A minibinder against a Brevundimonas head-tail joining protein

The starting design was an 83-residue minibinder that lay against a helix of a head-tail joining protein from Brevundimonas. All structures and outcomes described here came from computation, not measurement.

Target sequence: MAGLSERRARILASVYRTFGEAATWTPIAGGSAVPATVRRVVGEAVLNWGESEAVVPTLTLRVRVSEVASPSEGDLVTFGADLIRLIAEPRLEPLGLEWLCEAKASAT

Starting binder: QNFKIEPIVDVRLVNDPDAVLFEGTVKVDGKPVTFEIIEDDDNPPILRLIGDGGAPVPPDVAKAIINYPKMRTFLRDLDVLND

The predicted pose of the binder on its target:
């Protein structure tokens, strides 16, 4: 536990240092916006409509539980001029160290 | 060779009790290459590259991946790359 958990925490810190972006996390429930280092992960989803399939882009935000303890659907994440909003309830990754937050670009 | 290296798409801790601690994906000319960071108790971590479908990664592609600026920064931060 101690050795593996410590090594994973060290590597996770390096991941955020290298691939993370500075952001401001604003809770939809109110309260102060908090700074966080957030990773934007672009993917694709397959949507089925009858016999047709569509491939649409998806956006997942990853943030460490230690930086944002209780993210919620509707939270606003700002990367400079880019406003990104959570569109579903966040999920914990299997190790419980990061939140996985489905999101999309927002005007507000 | 001028390979187009795209931003690292998916980067995550591996939920695996084996020595593989970290896994990510980089696209080279639109094709995914998986990279893994493998912890070795007595040695610096090892980088392993896995091509699409498990195929070996050609040496020139591997060199291009290792020289991608964010990849170099990451590997140096983990003591995998020692120049």
């Amino acid at each position: 536990m101690a050795g593996l958990s410590e090594r994973r925490a060290r590597i996770l810190a390096s991941v955020y240092r290298t691939f993370g972006e500075a952001a401001t996390w604003t809770p939809i429930a109110g309260g102060s916006a908090v700074p966080a280092t957030v990773r934007r992960v672009v993917g694709e989803a397959v949507l089925n409509w009858g016999e047709s399939e569509a491939v649409v882009p998806t956006l997942t935000l990853r943030v460490r539980v230690s930086e944002v303890a209780s993210p919620s659907e509707g939270d606003l994440v700002t990367f400079g001029a880019d406003l990104i909003r959570l569109i579903a309830e966040p999920r914990l990754e299997p190790l419980g160290l990061e939140w996985l937050c489905e999101a999309k670009a927002s005007a507000t | 060779q001028n390979f187009k290296i795209e931003p690292i798409v998916d980067v995550r801790l591996v939920n695996d009790p084996d020595a593989v601690l970290f896994e990510g994906t980089v696209k080279v000319d639109g094709k995914p290459v998986t990279f893994e960071i493998i912890e070795d108790d007595d040695n610096p971590p090892i980088l392993r590259l896995i091509g699409d479908g498990g195929a070996p990664v050609p040496p020139d592609v591997a060199k291009a991946i290792i020289n991608y600026p964010k990849m170099r920064t990451f590997l140096r931060d983990l003591d995998v790359l020692n120049d």

The target helix presented a hydrophobic face of Ile11, Leu12, Val15 and Phe19, bordered by arginines. The binder covered it with loop residues Val11 and Leu13, strand residue Phe22, and Phe74 and Leu78 of its second helix. Each mutant was made from the best design so far, the baseline, and only improvements were carried forward. Residues below belong to the binder unless assigned to the target.

Phenylalanine 22 to tyrosine with phenylalanine 74 to glutamate gave predicted binding about equivalent to the baseline. Tyr22 still rested on target Ile11 and Val15. Glu74 lost target Val15 but hydrogen-bonded to target Ser14 and Thr18, which may have compensated for the missing ring.

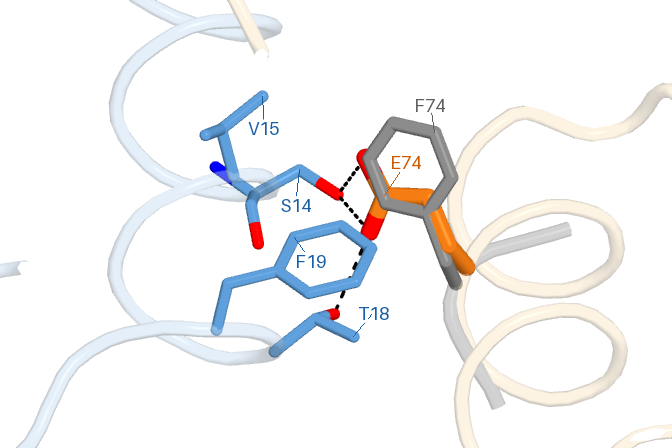
Phenylalanine 74 to glutamate beside target Ser14, Val15, Thr18 and Phe19, with the old side chain gray, the new orange and the target blue. These views use one predicted model apiece and draw its polar contacts as dashes; the discussion ignores those that don't recur across predictions.

In the mutant combining asparagine 15 to phenylalanine with leucine 78 to isoleucine, predicted recognition was about unchanged. Loop residue 15 traded target Pro94 for Arg8, while Ile78 left target Ser14 but kept the hydrophobic contact with Ile11.

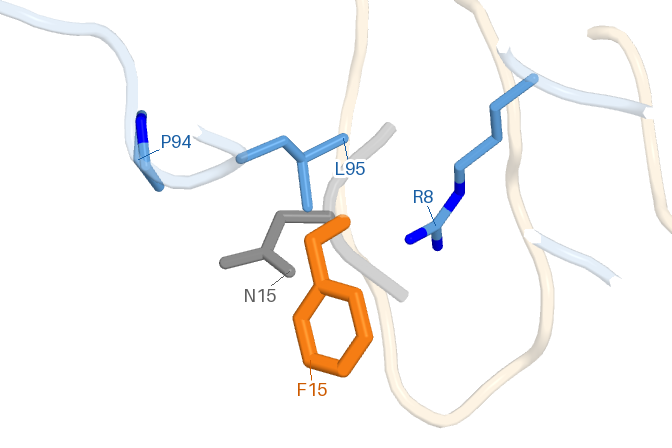
Asparagine 15 to phenylalanine beside target Arg8, Pro94 and Leu95.

Under arginine 12 to lysine and leucine 13 to tyrosine, predicted affinity held steady. Lys12 avoided a like-charge approach to target Arg62, and Tyr13 hydrogen-bonded to target Glu98. Val11, however, lost its backbone bond to target Arg39, possibly cancelling these gains.

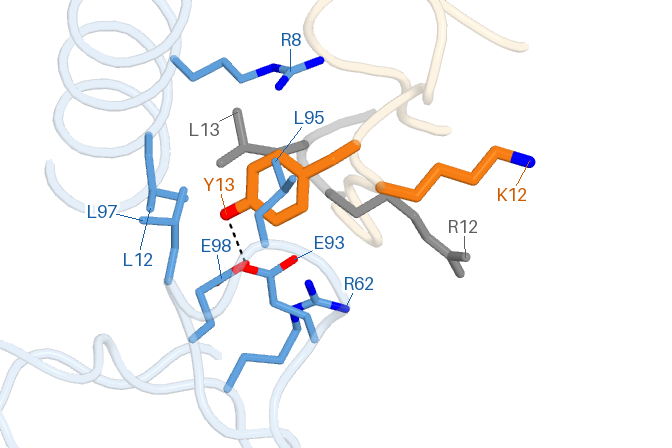
Arginine 12 to lysine and leucine 13 to tyrosine beside target Arg62, Leu95 and Glu98.

Glutamate 39 to arginine with lysine 70 to arginine lowered predicted affinity, and no reliable complex emerged. Glu39, on the third strand, had formed a salt bridge with target Arg10, and helical Lys70 had touched target Phe19. Charge reversal beside target arginines was a plausible cause.

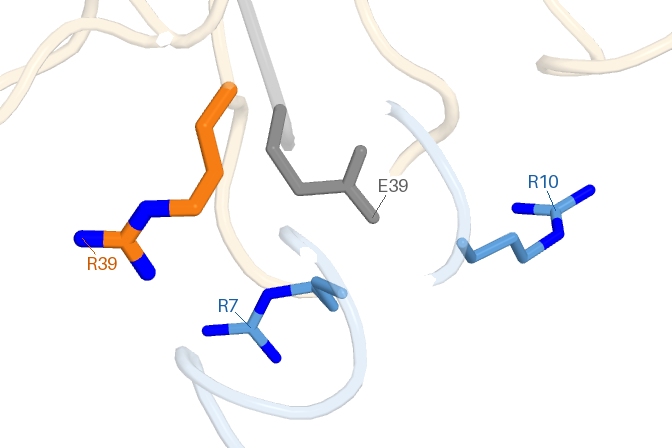
Glutamate 39 to arginine beside target Arg7 and Arg10.

As a result of isoleucine 8 to tryptophan and aspartate 77 to glutamate, predicted affinity decreased, leaving the binder's placement uncertain. Ile8 had met target Phe19, while Asp77 had bonded to target Ser14 and Arg17. Either larger side chain might have fitted poorly.

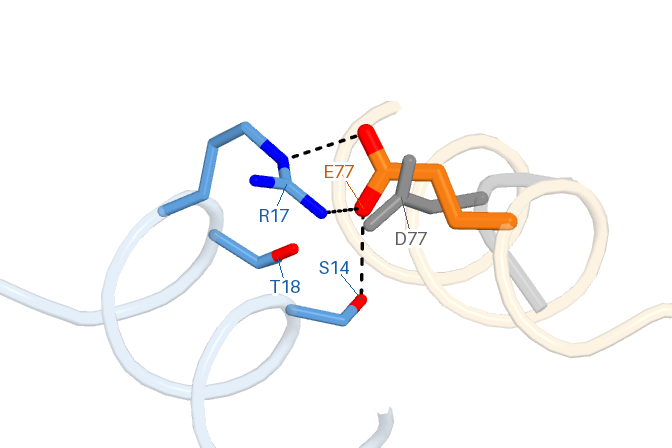
Aspartate 77 to glutamate beside target Ser14, Arg17 and Thr18.

Modeling suggested that glutamate 39 to phenylalanine with phenylalanine 74 to leucine loosened binding. The pair removed both a salt-bridging acid and a ring spanning the target helix, and the binder could not be placed reliably.

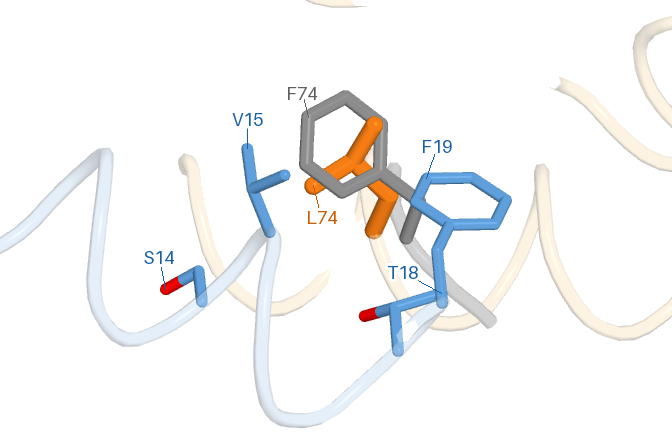
Phenylalanine 74 to leucine beside target Ser14, Val15, Thr18 and Phe19.

Proline 7 to isoleucine with valine 20 to alanine made predicted binding far stronger. Neither strand position had made steady contact before. Now Ile7 reached target Phe19, Ala20 lay against target Arg7 and Arg8, and Ile37 met target Ile11. The strands may have settled more closely around the helix, although neither mutation was tested alone. This mutant became the baseline.

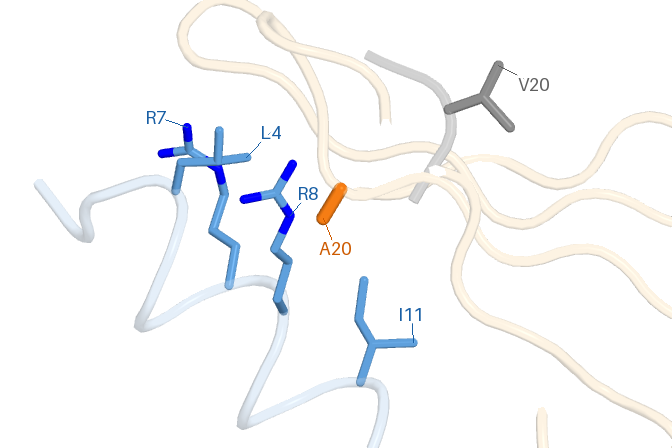
Valine 20 to alanine beside target Leu4, Arg7, Arg8 and Ile11, with the old binder superimposed on the new pose.

With valine 11 to threonine and phenylalanine 74 to tyrosine, predicted recognition was far poorer. Thr11 gained hydrogen bonds but abandoned target Val15 and Phe19, whereas Tyr74 kept the ring's partners. Polar bonds apparently did not replace the lost hydrophobic packing.

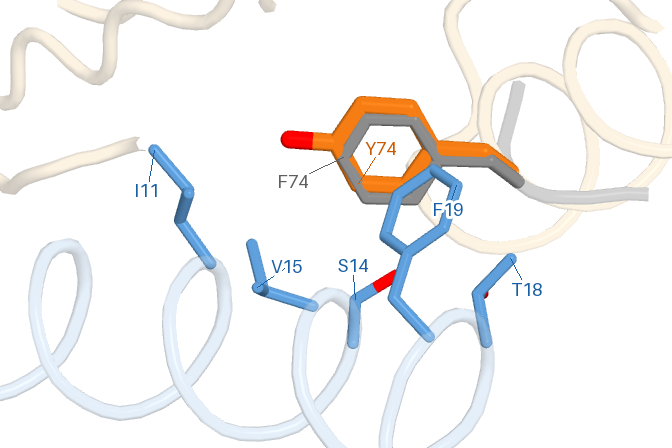
Phenylalanine 74 to tyrosine beside target Ser14, Val15, Thr18 and Phe19.

Under glutamate 39 to aspartate and leucine 78 to phenylalanine, predicted affinity fell sharply, with no dependable binding geometry. The shorter acid may have fallen short of target Arg10, or the ring may have crowded target Ile11 and Ser14.

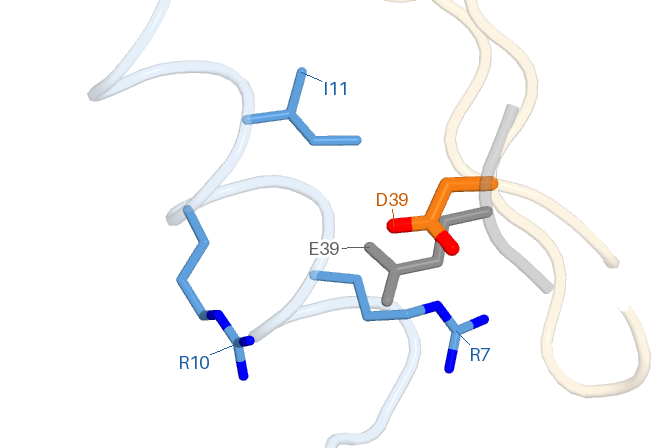
Glutamate 39 to aspartate beside target Arg7, Arg10 and Ile11.

Aspartate 10 to glutamate with phenylalanine 74 to asparagine greatly lowered predicted affinity and left the complex unresolved. Loop residue Asp10 had paired with target Arg62. Lengthening it may have disturbed that bridge, while a small amide at 74 offered little hydrophobic surface.

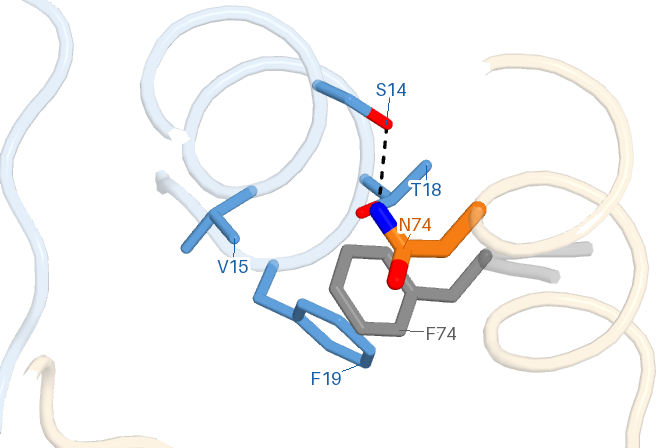
Phenylalanine 74 to asparagine beside target Ser14, Val15, Thr18 and Phe19.

After aspartate 10 to glutamine and leucine 78 to lysine, predicted affinity decreased steeply, and no arrangement was convincing. Glutamine removed the charge facing target Arg62, and lysine probably suited the hydrophobic site at target Ile11 poorly.

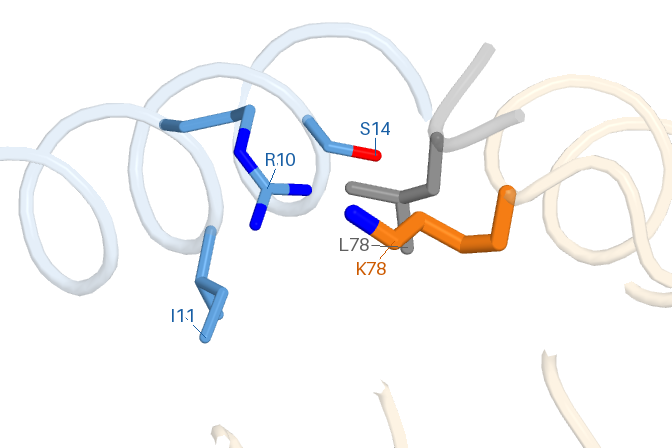
Leucine 78 to lysine beside target Arg10, Ile11 and Ser14.

The modeled complex suggested that aspartate 16 to leucine with phenylalanine 22 to methionine left binding about the same. Loop residue 16 held target Arg8 through a backbone bond, which survived. Met22 kept only target Ile11, but Leu13 gained target Ile11 and Leu12, perhaps compensating.

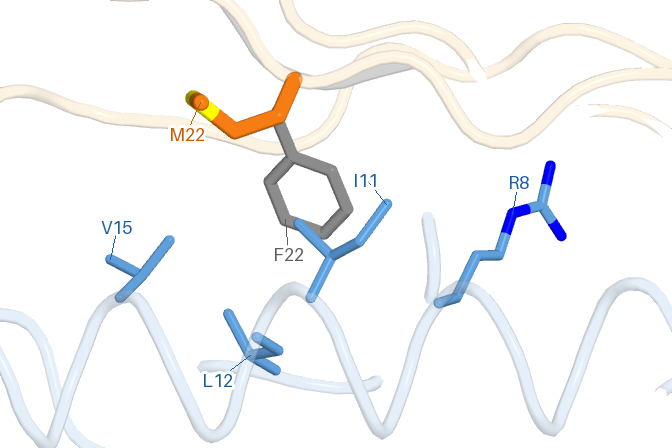
Phenylalanine 22 to methionine beside target Arg8, Ile11, Leu12 and Val15.

Leucine 13 to glutamine with phenylalanine 22 to arginine made predicted binding far weaker, without a trustworthy structure. Leu13 had contacted target Leu95 and Leu97, and Phe22 target Ile11 and Leu12. Polar replacements probably mismatched these surfaces, particularly a positive charge near target Arg8.

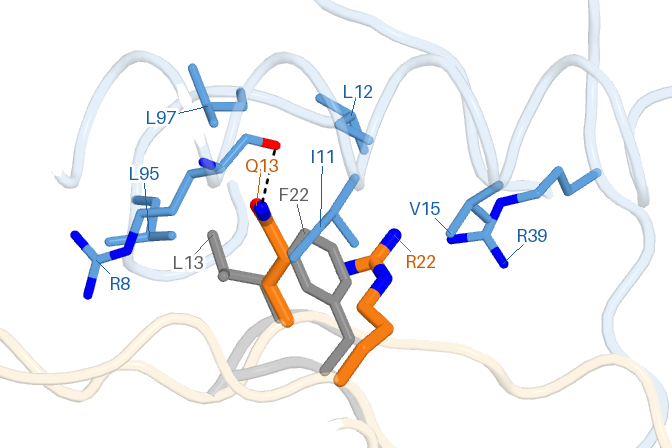
Leucine 13 to glutamine and phenylalanine 22 to arginine beside target Arg8, Ile11, Leu12, Leu95 and Leu97.

In the mutant carrying valine 11 to isoleucine and phenylalanine 74 to isoleucine, predicted recognition was far poorer. Position 11 kept its partners, but Ile74 lost target Ser14 and Val15, and Ala20 left target Arg7 and Arg8. The branched side chain at 74 seemed to lack the ring's reach.

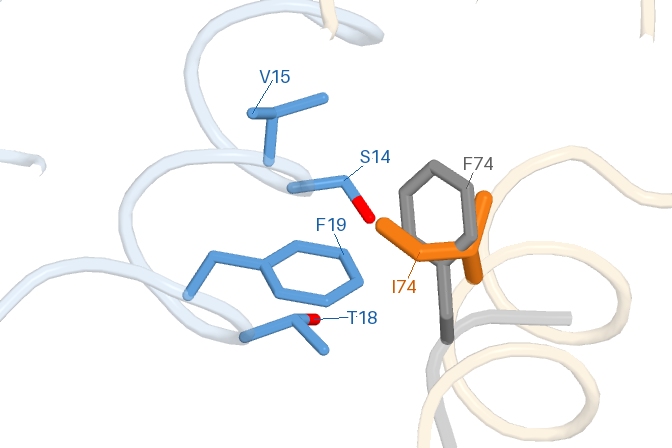
Phenylalanine 74 to isoleucine beside target Ser14, Val15, Thr18 and Phe19.

Under asparagine 15 to isoleucine and phenylalanine 74 to leucine, predicted affinity went down. Ile15 still touched target Leu95, whereas Leu74 no longer reached target Phe19, suggesting that the lost contact contributed.

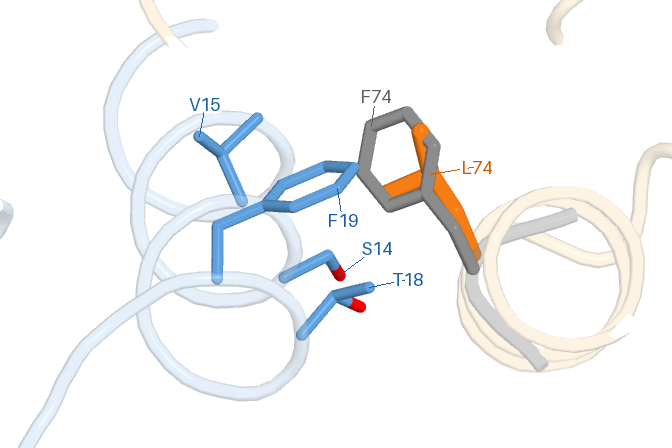
Phenylalanine 74 to leucine beside target Ser14, Val15, Thr18 and Phe19.

Valine 9 to asparagine with aspartate 40 to alanine raised predicted affinity. Where Val9 had leaned on target Phe19, Asn9 hydrogen-bonded to that residue's backbone and to target Arg39. Loop position 40 still only grazed target Arg7, but Asp41 gained a backbone bond to that arginine and Asp42 a salt bridge. Together these gains apparently outweighed the loss of Asp10's contacts with target Val41 and Arg62. This mutant became the baseline.

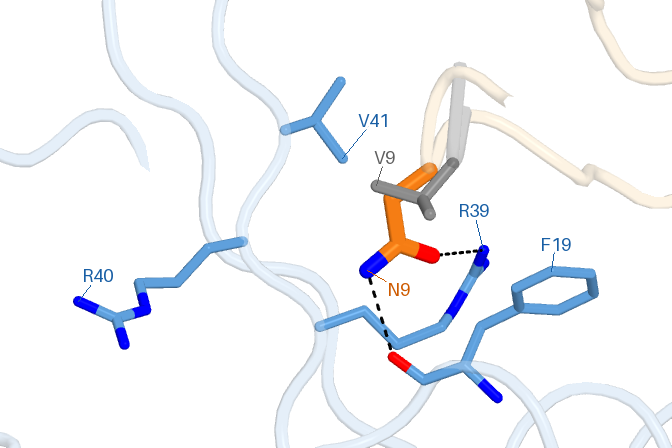
Valine 9 to asparagine beside target Phe19, Arg39, Arg40 and Val41.

As a result of phenylalanine 22 to leucine and aspartate 77 to threonine, predicted affinity decreased. Leu22 exchanged target Arg8 and Leu12 for Val15, while neutral Thr77 lost the bonds to target Ser14 and Arg17. Either change could have been responsible.

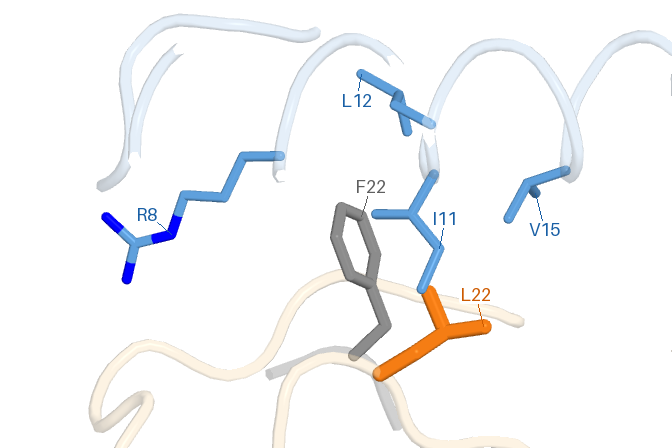
Phenylalanine 22 to leucine beside target Arg8, Ile11, Leu12 and Val15.

Modeling suggested that isoleucine 7 to glutamine with asparagine 15 to glutamate greatly loosened binding. Gln7 remained on target Phe19, though presumably as a poorer partner for the ring. Glu15 left target Leu95 and took over Asp16's backbone bond to target Arg8, while Ala20 lost its contacts.

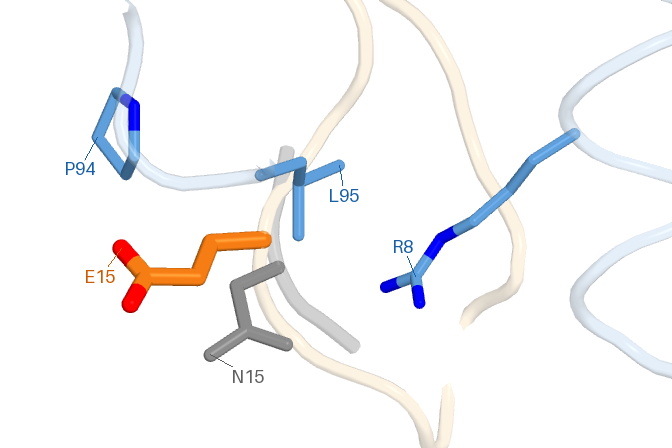
Asparagine 15 to glutamate beside target Arg8, Pro94 and Leu95.

Phenylalanine 22 to tryptophan with phenylalanine 74 to tyrosine made predicted binding far weaker. Trp22 traded target Arg8 for Val15, Tyr74 kept its partners, and Ile37 lost target Ile11. Added bulk may have disturbed the fit, but the contacts did not explain so large a loss.

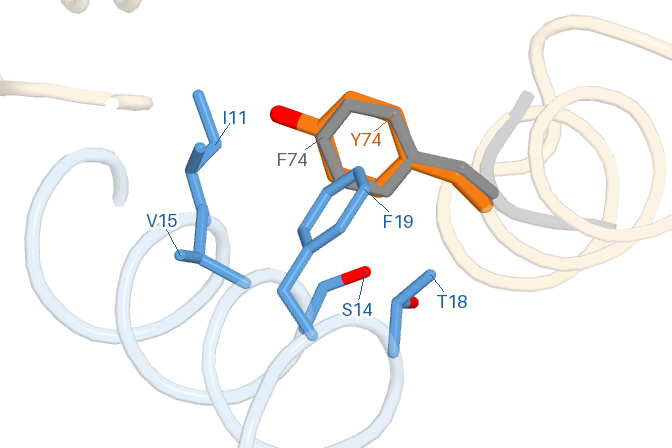
Phenylalanine 74 to tyrosine beside target Ile11, Ser14, Val15, Thr18 and Phe19.

The best design combined proline 7 to isoleucine, valine 9 to asparagine, valine 20 to alanine and aspartate 40 to alanine. Its interface was modeled with confidence, and its predicted binding was far stronger than that of the starting design.

Final binder: QNFKIEIINDVRLVNDPDAALFEGTVKVDGKPVTFEIIEADDNPPILRLIGDGGAPVPPDVAKAIINYPKMRTFLRDLDVLND

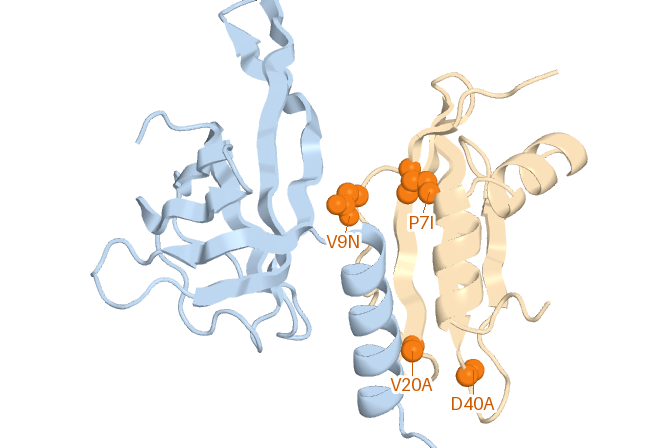
The final complex, with the target pale blue, the binder pale orange and the mutated side chains as orange spheres.

The predictions favored hydrophobic cover for the target helix: Ile7 on target Phe19, Val11 and Phe74 over target Val15 and Phe19, and Phe22, Ile37 and Leu78 around target Ile11. Small Ala20 suited the approach to target Arg7 and Arg8, and Leu13 the loop at target Leu95. Around this core they favored hydrogen bonding from Asn9, alanine at 40, and acids at 39, 42 and 77 facing target Arg10, Arg7 and Arg17, respectively.

Because mutations came in pairs, the lessons on what to avoid remained inferences. The predictions disfavored replacing Glu39 or Asp77, placing a ring or positive charge at 78, and introducing glutamine at 7 or 13, threonine at 11 or arginine at 22. Position 22 tolerated tyrosine and methionine, but mutants carrying leucine or tryptophan there fared worse. Phenylalanine remained the safest choice at 74, where only glutamate, with new hydrogen bonds in the starting background, appeared in a mutant that matched its baseline.